# A helical minibinder against a Sphingomonas receiver domain

The starting design is a 68-residue minibinder that lays two helices against a response regulator receiver domain-containing protein from Sphingomonas.

Target sequence: MTNRVLLVEDEPLIAMMLEDFLDVLDRQCAGTADCVETALPLVEAGGFDCAILDVNLRGGEKSWPIAAALAERQVPFVFATGGADDMIAEEFRGRPILQKPFTLDGVEKALDALA

Starting design: NPKLRRAHEKTAKILIKIYGKVIRKGKRLIKENAKNGDLSRRLKTSLATVISYAKVDIGILIRMIRLN

Modelled complex:
Amino acid sequence: MTNRVLLVEDEPLIAMMLEDFLDVLDRQCAGTADCVETALPLVEAGGFDCAILDVNLRGGEKSWPIAAALAERQVPFVFATGGADDMIAEEFRGRPILQKPFTLDGVEKALDALA
Amino acid sequence: NPKLRRAHEKTAKILIKIYGKVIRKGKRLIKENAKNGDLSRRLKTSLATVISYAKVDIGILIRMIRLN
């Protein structure tokens, strides 16, 4: 039940690649955002079943406010991390992790783990 | 299993196309932003990194198709 996916990713090539991966996996990109300011209205509006949420966003911004909003709405999500950023805020420990660089298989497994 | 092998090969070819698009778009963004002088260091590093991953993965996928 993770067919509609919100993407929160500030790197445009990664966002484009993830959209294409979702299409191959027969899932839908429900929207994209590249910062907290644009992501929070999308989370509030709804229309998605899960999210892929980059830990670090534009300007060094952490995605914790977005994660909190998703958790409040009981929307499952996976953190995307570059490996060097292994400090996940304590309240979000245990969430699935999607390691960069992404692969189609890695994205599929991360989304399947949310179901 | 020839049916499973054909499905893997089809997926590999699709991924090569996706990665090729990533490389072309990434190179274009770097070129356009270098001309404008407005590309942040973090964005430049991220674009170069994604292009590098895509090139490596294309090489792996081509080898997988050849060994199939």

On binder helix 1, Leu15, Ile18 and Tyr19 together cover the target's Leu104, Phe21, Asp20 and Met17, while binder Lys21 forms a salt bridge with that aspartate. Further along, binder Val22 and Lys25 lie against target Leu13 and Met16. From helix 2, Leu43, Leu47 and Val50 meet the target's Pro12, Leu13 and Ile14, and Tyr53 rests on target Pro101.

Every structure and every effect of a change described here comes from computer prediction, not from measurement.

## Helix 1 beside target Leu13 and Met16

The first mutant, K25Y, comes out far behind the starting design in the prediction. Binder Lys25 lies against target Leu13 and Met16, and with tyrosine there the binder can no longer be placed reliably. A rigid ring may fit poorly where a slim, flexible chain lay, though there are no dependable new contacts to confirm this.

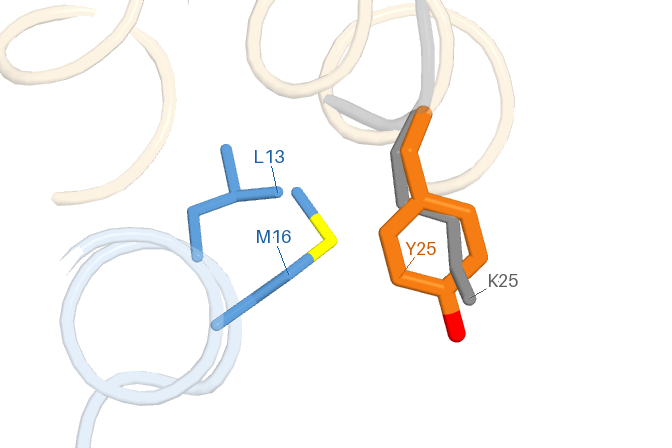
K25Y, overlaid on the earlier pose near target Leu13 and Met16, with the old side chain gray, the new one orange and target residues blue. The close-ups each come from a single predicted structure, whose polar contacts are dashed; the text counts only contacts that most of the models share.

For V22I, the predicted effect is strongly negative. Binder Val22 sits among the target's Leu13, Met16 and Met17, whereas the mutant has no trustworthy docking position. Isoleucine adds just one carbon, which suggests that this hydrophobic spot has little room to spare.

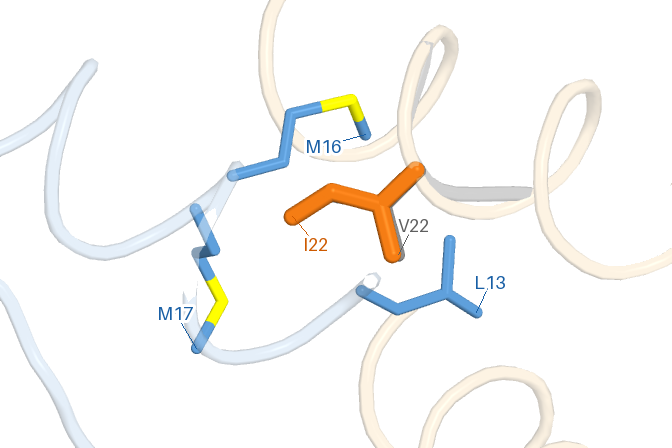
V22I, superimposed on the earlier pose, with target Leu13, Met16 and Met17.

With G26A, predicted affinity is much lower than for the starting design. Binder Gly26 only grazes target Leu13, and adding a methyl group leaves the arrangement of the complex uncertain. Alanine usually suits a helix better than glycine, so the likely problem is space: having no side chain here may let the helix approach closely.

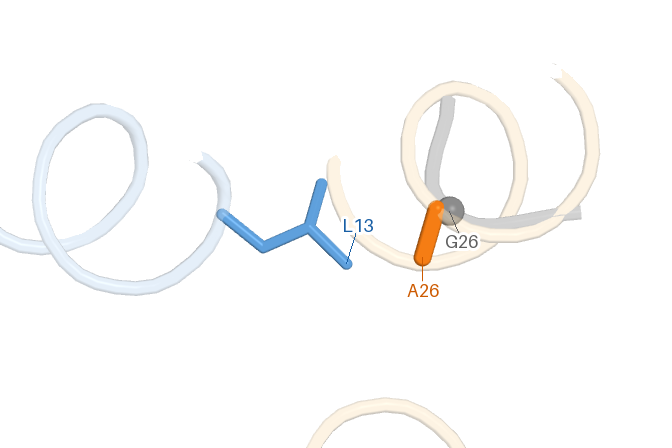
G26A, overlaid on the earlier pose, beside target Leu13.

## Helix 2 and the target stretch from Asp10 to Ile14

S46H falls well behind the starting design in the prediction. Binder Ser46 makes only glancing contact with target Glu11, and the histidine mutant yields no reliable complex. A plausible reading is that the ring is too bulky this close to the target.

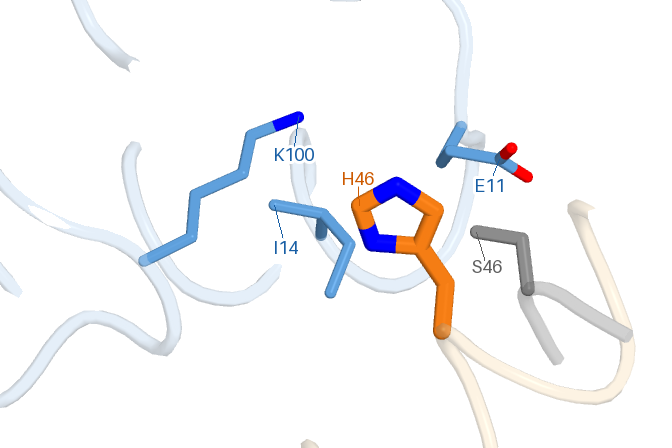
S46H with target Glu11, Ile14 and Lys100.

The change R42F has a large negative predicted effect. In the starting design, binder Arg42 just brushes target Asp10; with phenylalanine, the binder's placement is uncertain. Phenylalanine offers neither a charge nor a side-chain hydrogen bond donor, which may be a handicap beside this acidic target loop.

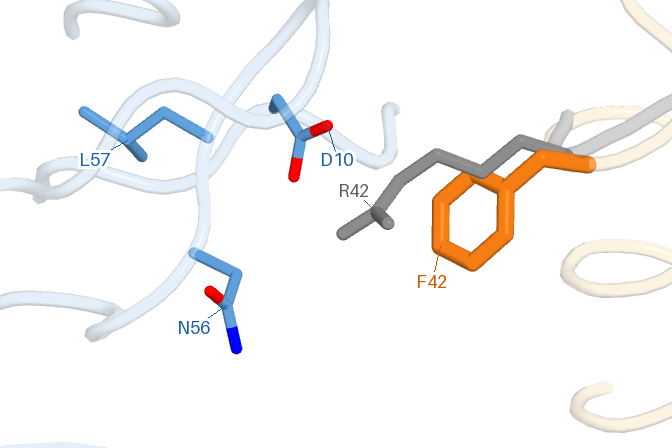
R42F, superimposed on the earlier pose, with target Asp10, Asn56 and Leu57.

L47M comes out far ahead in the prediction and becomes the running best. Both side chains lie against target Leu13, so the differences appear elsewhere. Binder Ile14 and Ile18 now reach target Val24, and binder Leu29 reaches target Met16. Meanwhile, binder Lys21 and Val22 leave that methionine, and binder Lys25 leaves target Leu13. An unbranched, flexible chain at position 47 may let helix 1 settle along a longer stretch of the target.

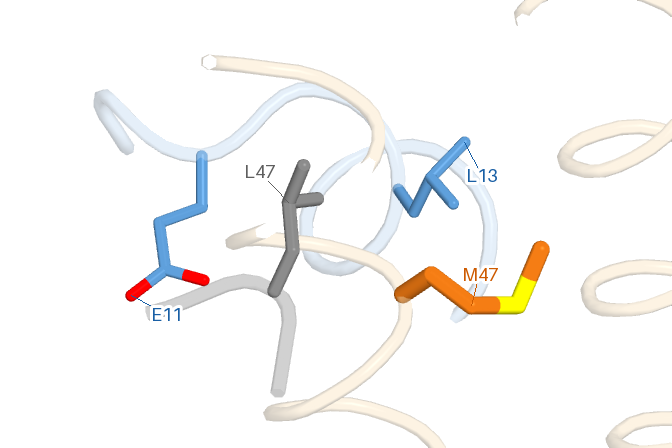
L47M with target Glu11 and Leu13.

Made on top of L47M, R42K lowers predicted affinity. In the running best, binder Arg42 donates a hydrogen bond to the backbone of target Asp10, forms a salt bridge with target Asp34 and lies against target Arg58 despite their like charges. Lysine keeps none of this and only skims target Leu57. The binder shifts, losing the new helix 1 contacts. Positive charge alone is apparently no substitute for arginine's reach and hydrogen bonding.

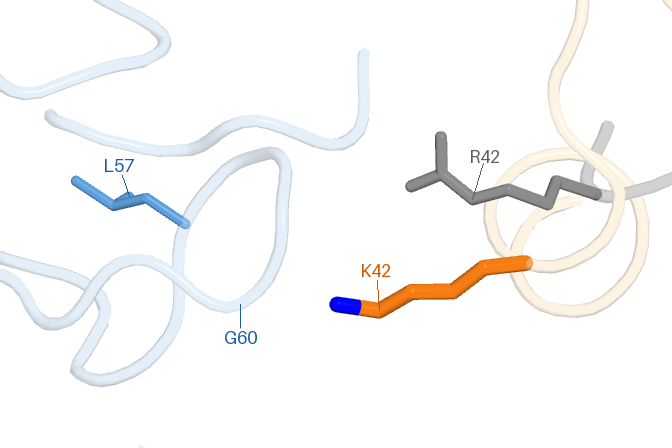
R42K, with the old binder overlaid on the new pose, near target Leu57 and Gly60.

The L39Q mutant trails the running best by a wide margin in the prediction. Neither residue at binder position 39 touches the target consistently, yet the binder shifts, giving up its contacts with target Val24 and that of binder Leu29 with target Met16. Direct contacts do not explain this; the leucine may support the binder's own fold.

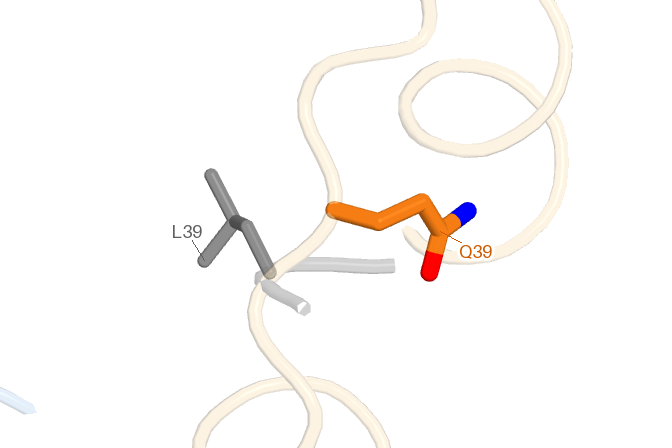
L39Q, with the old binder overlaid on the new pose and no target residue near enough to draw.

T49S has a negative predicted effect. Binder Thr49 hydrogen bonds to target Glu11 and nestles against both it and target Ile14. Serine retains a hydroxyl but makes no lasting target contact, and helix 1 again lets go of target Val24. Threonine's methyl group probably supplies packing while also keeping the hydroxyl aimed at its partner.

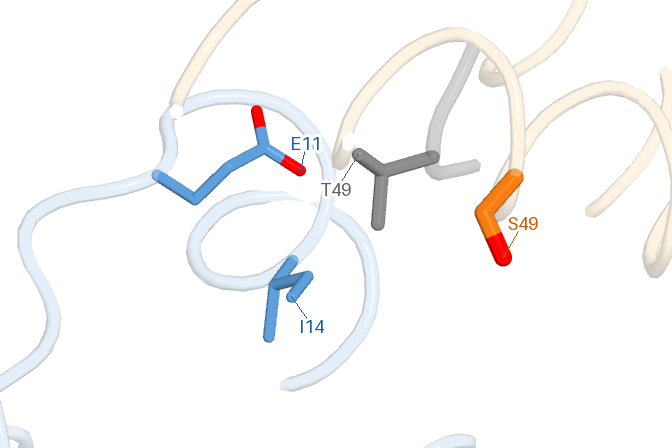
T49S with target Glu11 and Ile14.

## In and around the patch from target Lys100 to Leu104

L61Q has a positive predicted effect, so the running best now carries both L47M and L61Q. Binder position 61, on helix 2, has no persistent target contact before or after the change. The gain in contacts is between binder Tyr53 and target Lys100. A polar residue may suit this position better, but the contacts give no direct explanation.

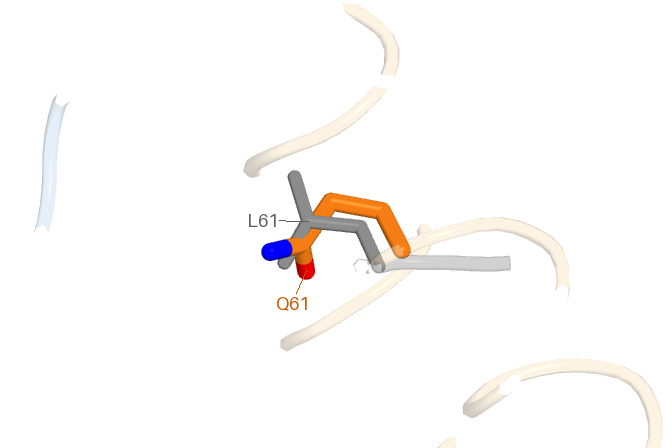
L61Q, with no target residue close enough to be shown.

V56W finishes about level with the new running best in the prediction and is not kept. Valine and tryptophan both rest on target Pro101, while binder Tyr53 loses its contact with target Lys100. There seems to be room for a large ring here, but it finds no new partner.

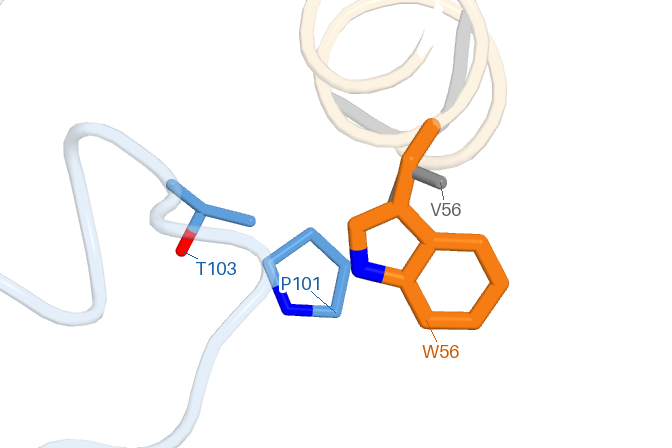
V56W with target Pro101 and Thr103.

Predicted affinity is lower with D57M. Binder Asp57 lies against target Thr103 and accepts a hydrogen bond from the backbone of target Leu104. Methionine loses that bond and hardly reaches the threonine, and the helix 1 contacts with target Val24 go too. A carboxylate suits the exposed backbone NH groups at the start of a helix, which is probably what it is engaging on the target here.

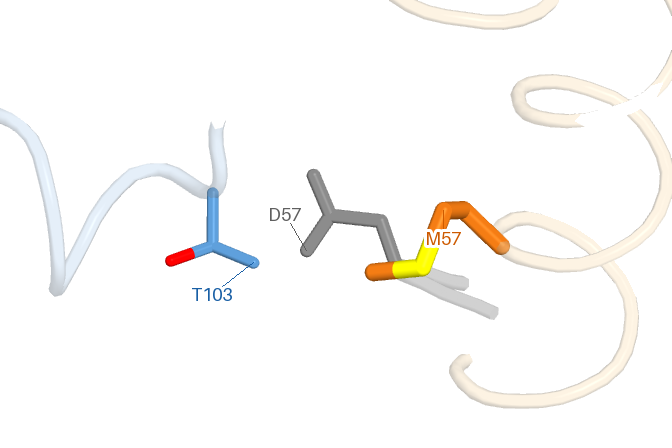
D57M, with the old binder superimposed on the new pose, beside target Thr103.

On helix 1, L15Q comes out far behind in the prediction. Binder Leu15 makes a hydrophobic contact with target Leu104. Glutamine still touches that leucine, adds a hydrogen bond to its backbone and reaches target Thr103. However, binder Ile18, Tyr19 and Val50 lose their respective contacts with target Val24, Phe21 and Ile14. The new bond and some fresh contacts elsewhere apparently fail to repay the disturbed packing and the cost of taking an amide out of water.

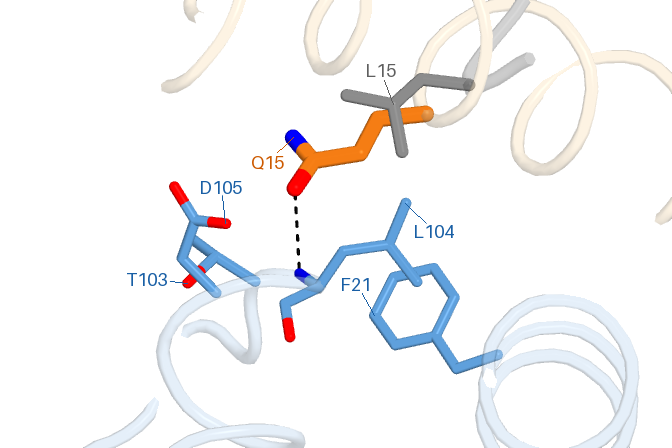
L15Q with target Phe21, Thr103, Leu104 and Asp105.

## Both helices around target Pro12 and Leu13

R42W leaves predicted affinity essentially unchanged, and arginine stays. Tryptophan gives up the salt bridge to target Asp34 but preserves the hydrogen bond to the backbone of target Asp10, and it spreads over the target's Asp10, Glu11, Pro12 and Arg58. Binder Asp38 also gains a salt bridge with target Arg58. The backbone bond may be what counts, since lysine loses it and a phenylalanine side chain cannot make it, although R42F was made on the starting design.

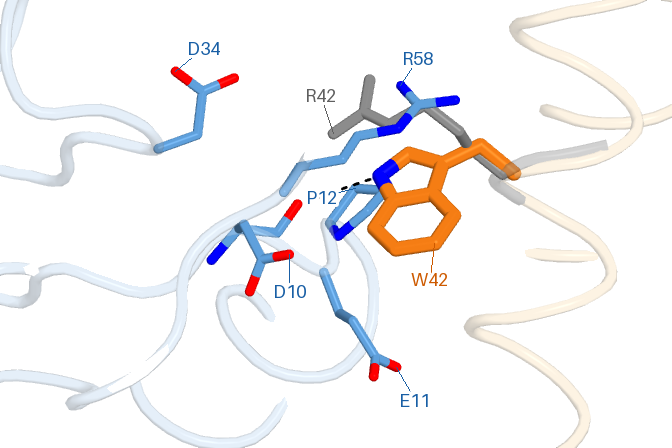
R42W with target Asp10, Glu11, Pro12, Asp34 and Arg58.

The predicted effect of M47R is roughly neutral, so methionine is retained. Arginine lies against target Leu13 just as methionine does, while binder Tyr53 slips off target Lys100. Both side chains begin with a flexible, unbranched stem, supporting the idea that shape matters more here than overall hydrophobicity.

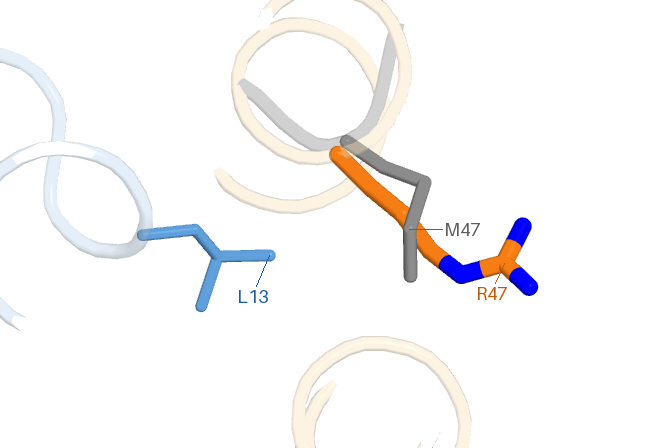
M47R beside target Leu13.

With K25I, predicted affinity drops sharply. Isoleucine keeps the lysine's contact with target Met16, but binder Leu29 loses that methionine and binder Ile18 loses target Val24. Taken with K25Y, this suggests that the position needs lysine's flexibility or charge, even though its target neighbor is hydrophobic.

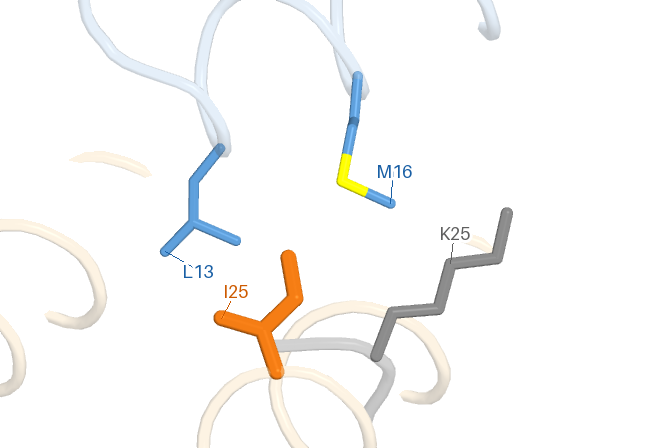
K25I with target Leu13 and Met16.

S46L lands far behind the running best in the prediction. Binder Ser46 tucks against target Pro12 and Leu13 and hydrogen bonds to the backbone of the latter. Leucine touches the whole target stretch from Glu11 to Ile14 but forfeits that bond, and binder Arg42 loses its links to target Asp10 and Asp34. As with histidine, extra bulk probably prevents the close approach that serine allows.

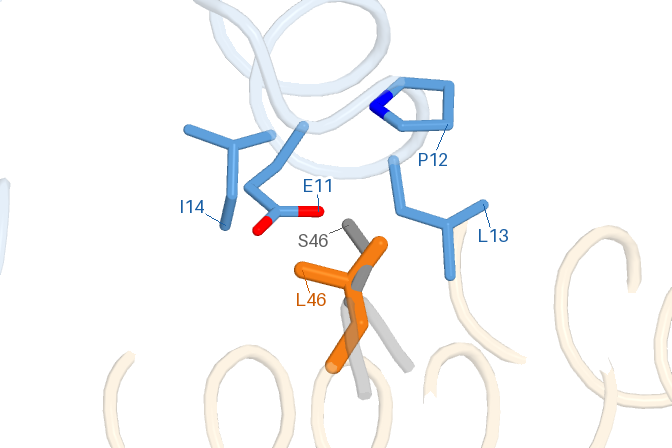
S46L with target Glu11, Pro12, Leu13 and Ile14.

## The whole interface

The best design overall carries L47M and L61Q, and comes out far ahead of the starting design, with a confidently predicted interface.

Final design: NPKLRRAHEKTAKILIKIYGKVIRKGKRLIKENAKNGDLSRRLKTSMATVISYAKVDIGIQIRMIRLN

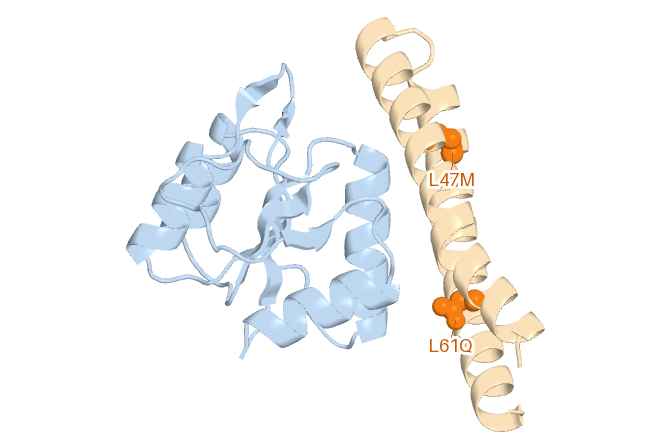
The final complex, with the target pale blue, the binder pale orange and the side chains changed by L47M and L61Q as orange spheres.

The predictions favor a binder that covers the target's hydrophobic helix face, from Leu13 to Val24, along with the neighboring patch from Lys100 to Leu104. Binder Ile14, Leu15, Ile18, Tyr19, Val22, Leu29, Val50 and Tyr53 provide much of this cover. Of these, only positions 15 and 22 were varied, and they favor a nonpolar leucine and a compact valine. At binder position 47, a long, flexible side chain such as methionine or arginine suits target Leu13. Lysine is preferred at binder position 25 and, away from the interface, glutamine at 61.

Around that core, the predictions favor well-placed polar groups on the binder: a donor at position 42, arginine or tryptophan, for the backbone of target Asp10; Ser46 for the backbone of target Leu13; Thr49 for target Glu11; and Asp57 for the backbone of target Leu104. They disfavor added bulk at binder positions 22, 26 and 46, an aromatic or branched residue at 25, glutamine in place of leucine at 15 or 39, and trading any of those hydrogen bonds for more hydrophobic surface.